Designing a nanobody against a Bacteroidota lipocalin-like protein

A phenylalanine on a beta strand sits at the heart of this site on a lipocalin-like domain-containing protein from Bacteroidota. The binder is a 112-residue nanobody, numbered sequentially along its chain rather than by an antibody scheme. All structures and binding effects here are model predictions, not experimental findings.

Target sequence: MEVYQNLLEGIQGKWNCTKAINQYSDQSLNIEFSLLISENLISRSGQGDQYWPSISNFELVGSIKDGYFYREDGCFLQVKSLTENQMVIELSHKSSEGQLIINNFTFTRDRE

Starting nanobody: EVQLVESGGGLVQAGGSLRLSCVASGITISNHMLAWYRQPPGNERDWVATILFGHTMYADSVKGRFTVSRDNAKNTLYLQMNSLEPEDTATYYCWDHNSNIWGQGTLVTVSS

Predicted complex (target, then binder):
Amino acid sequence: MEVYQNLLEGIQGKWNCTKAINQYSDQSLNIEFSLLISENLISRSGQGDQYWPSISNFELVGSIKDGYFYREDGCFLQVKSLTENQMVIELSHKSSEGQLIINNFTFTRDRE
Amino acid sequence: EVQLVESGGGLVQAGGSLRLSCVASGITISNHMLAWYRQPPGNERDWVATILFGHTMYADSVKGRFTVSRDNAKNTLYLQMNSLEPEDTATYYCWDHNSNIWGQGTLVTVSS
């Protein structure tokens, strides 16, 4: 059961990436970064420029129950799970080689 | 029982057009992330296009020539293929990311 009834509210705040894995190969991406989600903006601190821009807008797509978002640079995000302290996001994006890449990112909430 | 069934493949001259269909049964796909892949003879399966609601992504090799779309009332995914080239010869598969189900494929042969 999700702690938050509104997914948009629940994803707000600072999140530290603790695991990043390619969906099909199970290869770790071995990157260290944090996200700050504020309203409809996501900003990244740390590594991972090829997956997360330093700042980008995003919007809900379809029903909030499905957890899909469109990031303005042309990527699809799905919030796979969300608790008070943990979030898993699936990112679907086109690589520089023109291929579809799907990675799963696990985050732990960073309380200031 | 959940199935995806592709149709519309065939033999076509270079420069020609075909429209592929993928009909889903046993599930509703209107809120799913859907894709077309293709497998050229003797090669691995390659990504072609992805659609999520009104947003699309395309492999560089087909961008501008292929259009992915869907008709939610018919629970059907489409691929409109224009300006076909011999390199487009492949078995085309639809894929439902949400259920991880593939169709059985439809063969497209482009003759010079």

That phenylalanine is the target's F76, and the binder covers it with M33 from CDR1 and T50, L52, H55 and M57 from CDR2. Around this patch, binder N31, H97 and N98 hydrogen-bond to target D66, E90 and Y68, respectively. Each round changes one binder residue in the working design, the best so far, and is compared with that design.

Round 1 is H55F, replacing a CDR2 histidine that packs against target V61, Y70 and F76. The change is predicted to weaken binding greatly. The nanobody docks differently, with F55 against target F76, S92, H93, K94 and L100. The original site may prefer a smaller, more polar ring.

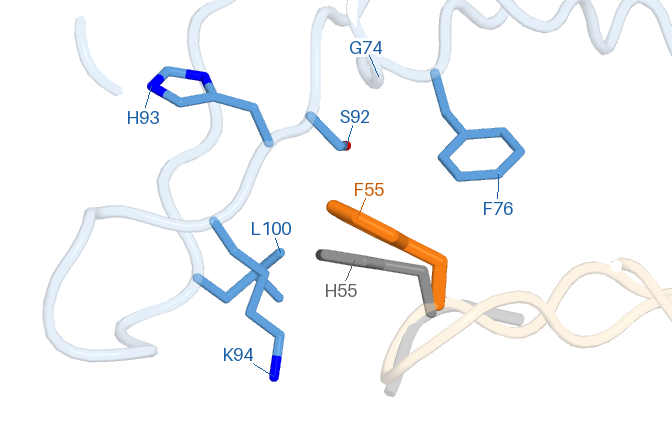
H55F near target F76, H93 and K94, with the old binder overlaid on the new pose; the old side chain is gray, the new one orange and the target blue. In every panel, a dashed line is a polar contact in that particular model; the text follows the consensus of the predictions, so the two can differ.

Round 2 tries L52Y in CDR2, where leucine rests on target Y68 and F76. Predicted affinity is lower. In an altered pose, the tyrosine meets target Y70 and F76, which suggests that it is too bulky for the leucine's place.

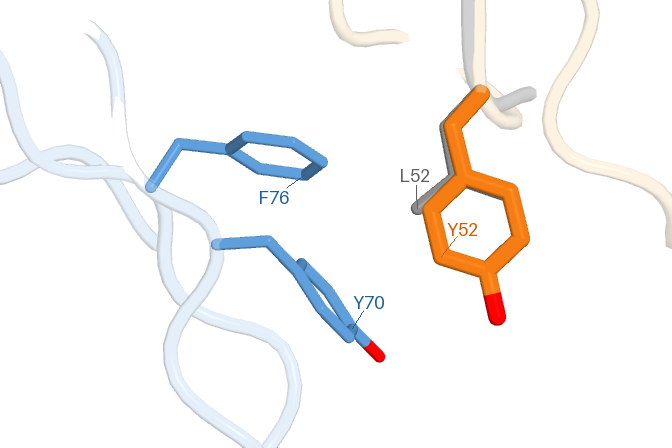
L52Y with target Y70 and F76, the old binder overlaid on the new pose.

Round 3 makes T56S, at a CDR2 threonine that only grazes target F76. This is predicted to improve binding, and S56 enters the working design. Serine grazes F76 just as lightly, so the contacts do not explain the gain. Losing the branching methyl group may let the loop settle more easily.

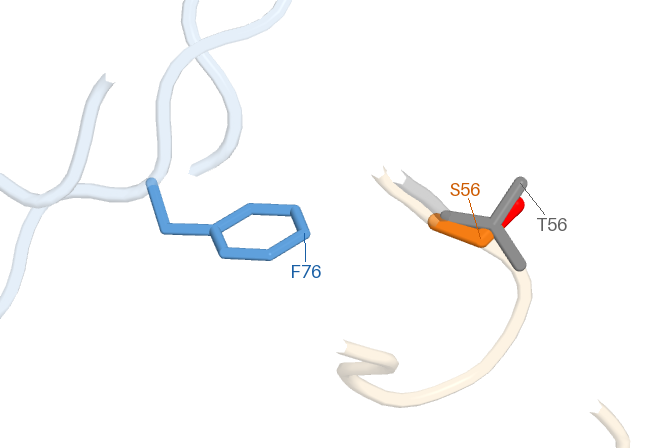
T56S beside target F76.

In round 4, L52S replaces the leucine lying against target Y68 and F76. The variant badly underperforms in silico, and no reliable pose emerges. Serine probably leaves a gap beside the aromatic rings. Taken with the tyrosine result, this points to a need for a medium-sized nonpolar side chain.

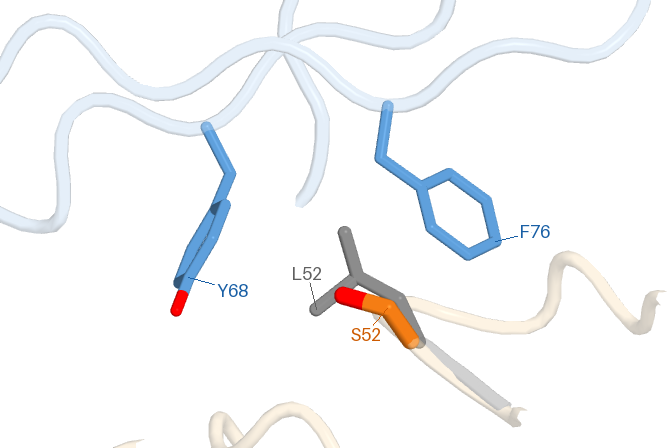
L52S overlaid on the earlier pose, with target Y68 and F76.

Round 5 tests F53L, at the CDR2 phenylalanine that covers target V61 and G62. Predicted affinity is much lower. Leucine touches V61 but not G62, and the pose shifts: binder N31 loses its hydrogen bond and packing with target D66, and binder M33 leaves target S92. Glycine has no side chain, so a flat ring can lie close to its backbone, a fit that leucine likely cannot copy.

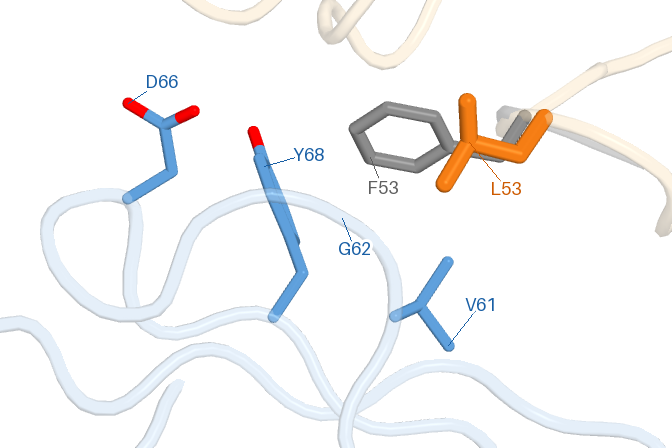
F53L with target V61, G62, D66 and Y68.

Round 6 brings H55Y to the histidine set against target V61, Y70 and F76. It is predicted to impair binding severely. Tyrosine keeps those partners and adds a hydrogen bond to target E59, but binder T50 comes off F76. The larger ring may disturb the central packing at a cost that the new bond cannot repay.

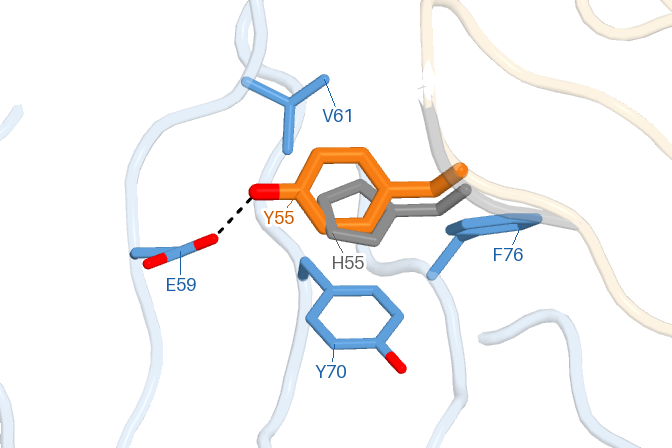
H55Y among target E59, V61, Y70 and F76.

Round 7 moves to CDR3 with N98T, where asparagine hydrogen-bonds to target Y68. Predicted affinity is essentially unchanged, and N98 stays. Threonine preserves the bond, so either small polar side chain seems adequate. Binder M33 gains target Y68 and loses S92, binder M57 gains target K94, and binder N31 parts from target D66. The same losses appear with F53L, so they alone probably do not account for that result.

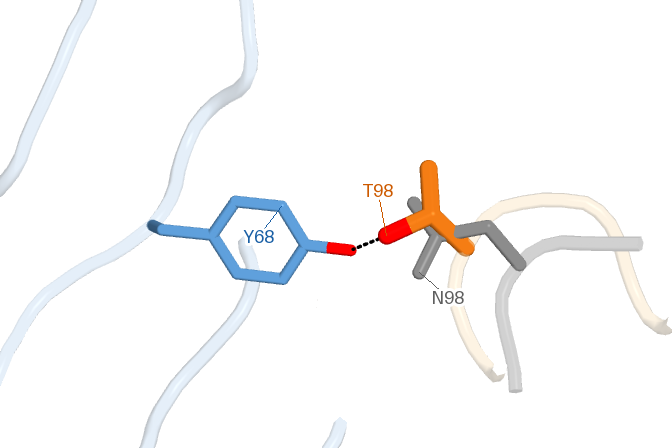
N98T next to target Y68.

Round 8 is S56R, at the serine that brushes target F76. The change is predicted to weaken binding sharply, and the complex cannot be modelled with confidence. A long, charged side chain may be hard to accommodate so near the nonpolar patch.

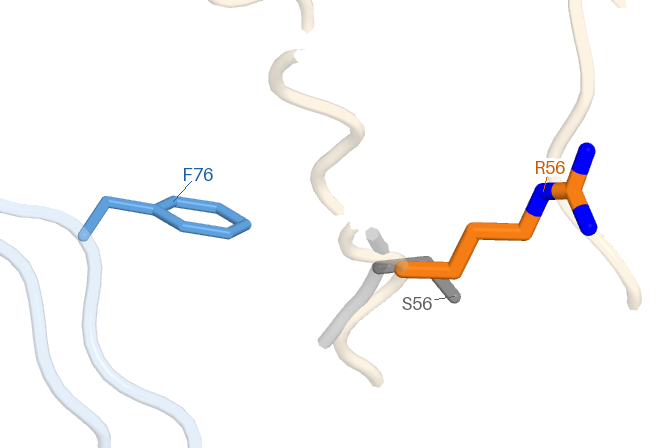
S56R overlaid on the earlier pose, beside target F76.

In round 9, F53I replaces the ring over target V61 and G62. This variant underperforms by a wide margin in silico and has no dependable pose. Isoleucine, like leucine, is hydrophobic but lacks a flat face, so shape appears to matter here.

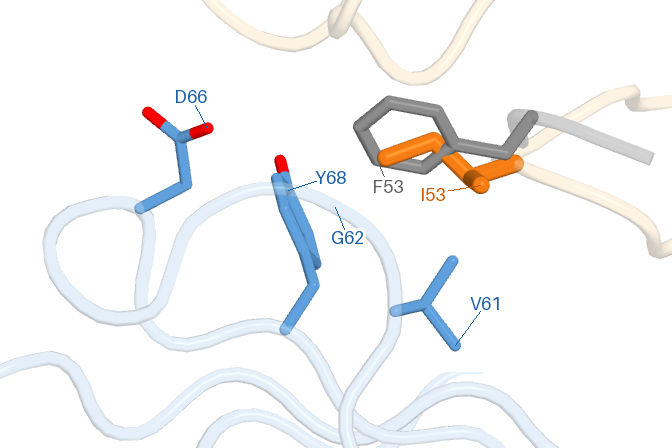
F53I overlaid on the earlier pose, with target V61, G62, D66 and Y68.

Round 10 tries S56D, again at the serine in slight contact with target F76. Predicted affinity is far lower, with no trustworthy placement of the binder. Since either charge fares poorly and serine beats threonine, the position seems to suit a small, neutral residue.

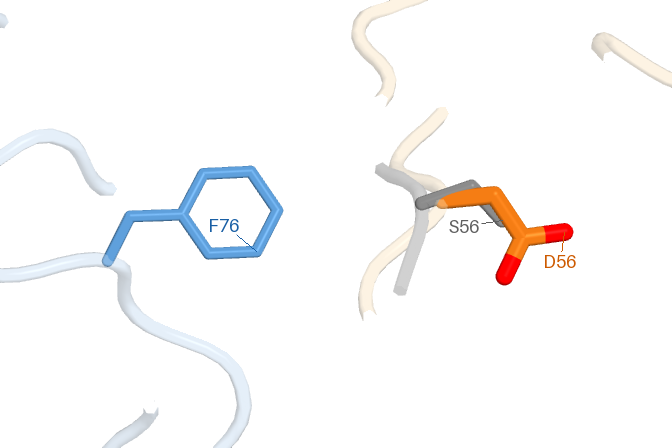
S56D overlaid on the earlier pose, beside target F76.

Round 11 makes H55M, exchanging the histidine that contacts target V61, Y70 and F76. It is predicted to impair binding greatly. The binder adopts another pose, with methionine on target F76, S92, H93 and L100. Neither a flexible chain nor a larger ring stands in for histidine, whose compact shape and polarity may both count.

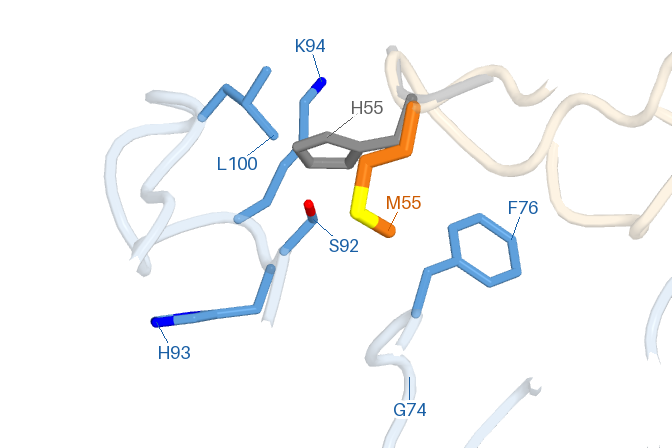
H55M near target F76, S92, H93 and L100, the old binder overlaid on the new pose.

Round 12 tests G54R, at a CDR2 glycine with no consistent target contact. The change is predicted to strengthen binding, and R54 joins S56 in the working design. Arginine forms a salt bridge with target E59. Framework Y37 of the binder also gains a hydrogen bond to target Y24, while binder H55 loses touch with target V61. The likely benefit is a charge pair made from a previously unused position, with the packing on F76 intact.

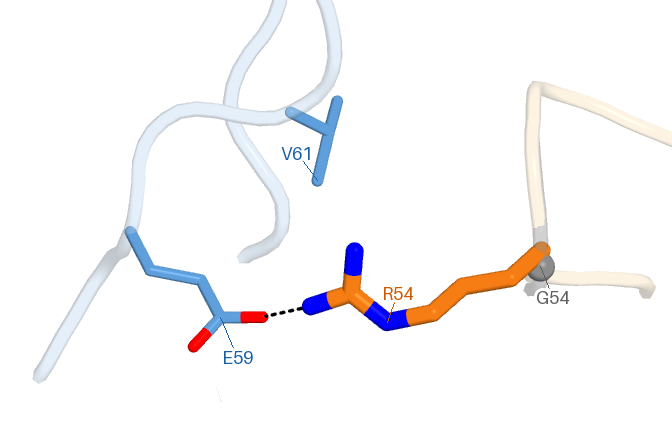
G54R with target E59 and V61.

Round 13 is A59S, at a CDR2 alanine in the binder that skims target G98. Predicted affinity stays about level, and the alanine is kept. Serine makes the same marginal contact, and its hydroxyl apparently finds nothing useful to do.

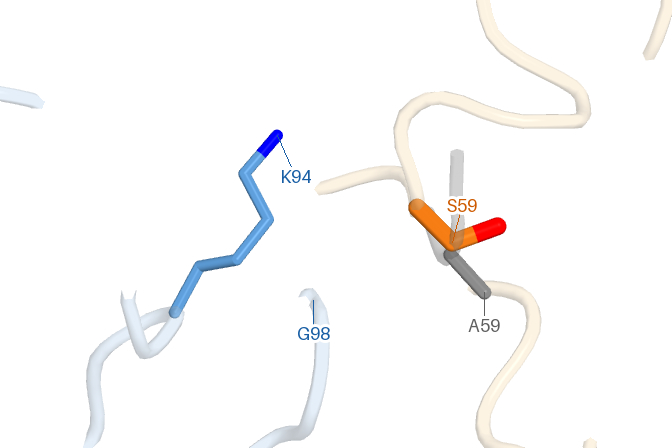
A59S near target K94 and G98.

In round 14, R54V replaces the arginine paired with target E59. The variant is predicted to weaken binding drastically. The nanobody takes a different pose, with valine against target L100. Valine cannot make the salt bridge, and its branching may also strain the loop.

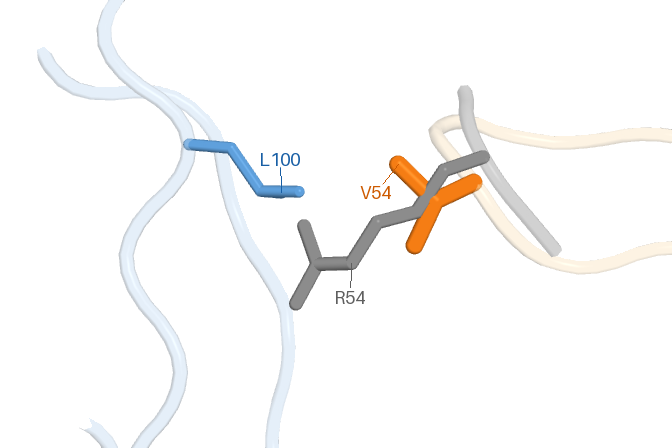
R54V with target L100, the old binder overlaid on the new pose.

Round 15 turns to CDR1 with M33I, where methionine packs against target F76 and S92. Predicted affinity is much lower, and no convincing pose is found. Methionine's slender, flexible chain probably reaches where the shorter, branched isoleucine cannot.

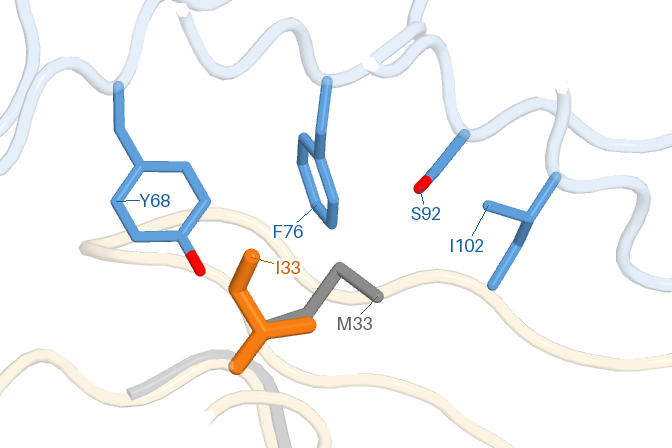
M33I overlaid on the earlier pose, with target Y68, F76, S92 and I102.

Round 16 tries R54Y, at the arginine that bridges to target E59. It strongly underperforms in silico. The binder docks another way, with tyrosine hydrogen-bonded to target E90 and packed on I102. As with valine, new contacts in a different pose do not seem to make up for the lost charge pair.

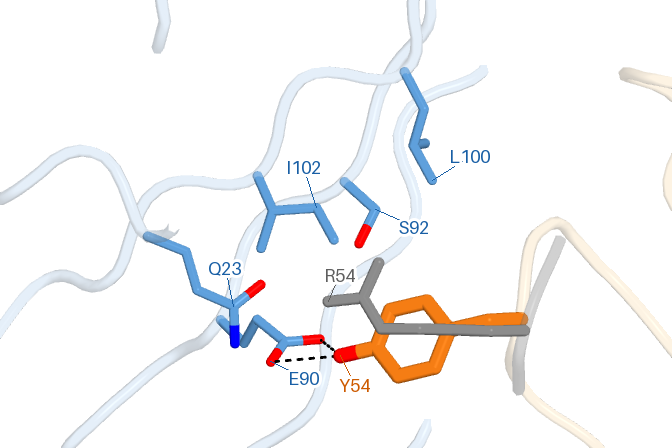
R54Y near target E90 and I102, the old binder overlaid on the new pose.

The best design overall is the starting nanobody with G54R+T56S. Its predicted affinity is far higher than at the start, and its interface is modelled with confidence.

Final nanobody: EVQLVESGGGLVQAGGSLRLSCVASGITISNHMLAWYRQPPGNERDWVATILFRHSMYADSVKGRFTVSRDNAKNTLYLQMNSLEPEDTATYYCWDHNSNIWGQGTLVTVSS

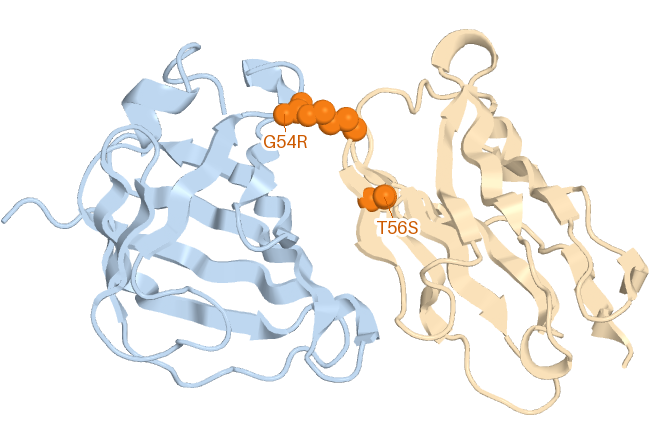
The final complex, with the target pale blue, the binder pale orange and the side chains that differ from the start as orange spheres.

The predictions favor a binder that fits closely around target F76 and its neighbors Y68 and Y70. That means flexible methionine at binder position 33, medium-sized leucine at 52 and compact histidine at 55, alongside T50 and M57. Target V61 and G62 are best covered by a flat aromatic ring at 53. Arginine at 54 answers the charge of target E59, and a small, neutral serine is preferred at 56. Position 98 accepts asparagine or threonine as a partner for target Y68, and 59 accepts alanine or serine.

Other contacts in the final model are untested by substitution. Binder W47 packs on target K94 and G98 to L100, and W95 on I102. Binder Y58 makes a backbone hydrogen bond with target K94, and D60 forms a salt bridge to it, despite the like charge of binder K63 nearby. Binder N31, Y37 and H97 hydrogen-bond to target D66, Y24 and E90, respectively.

The predictions argue against charge at binder position 56, branched aliphatic replacements at 33 or 53, a much larger or smaller residue at 52, and giving up H55 or R54. They favor adding a polar contact only where the packing around F76 survives it.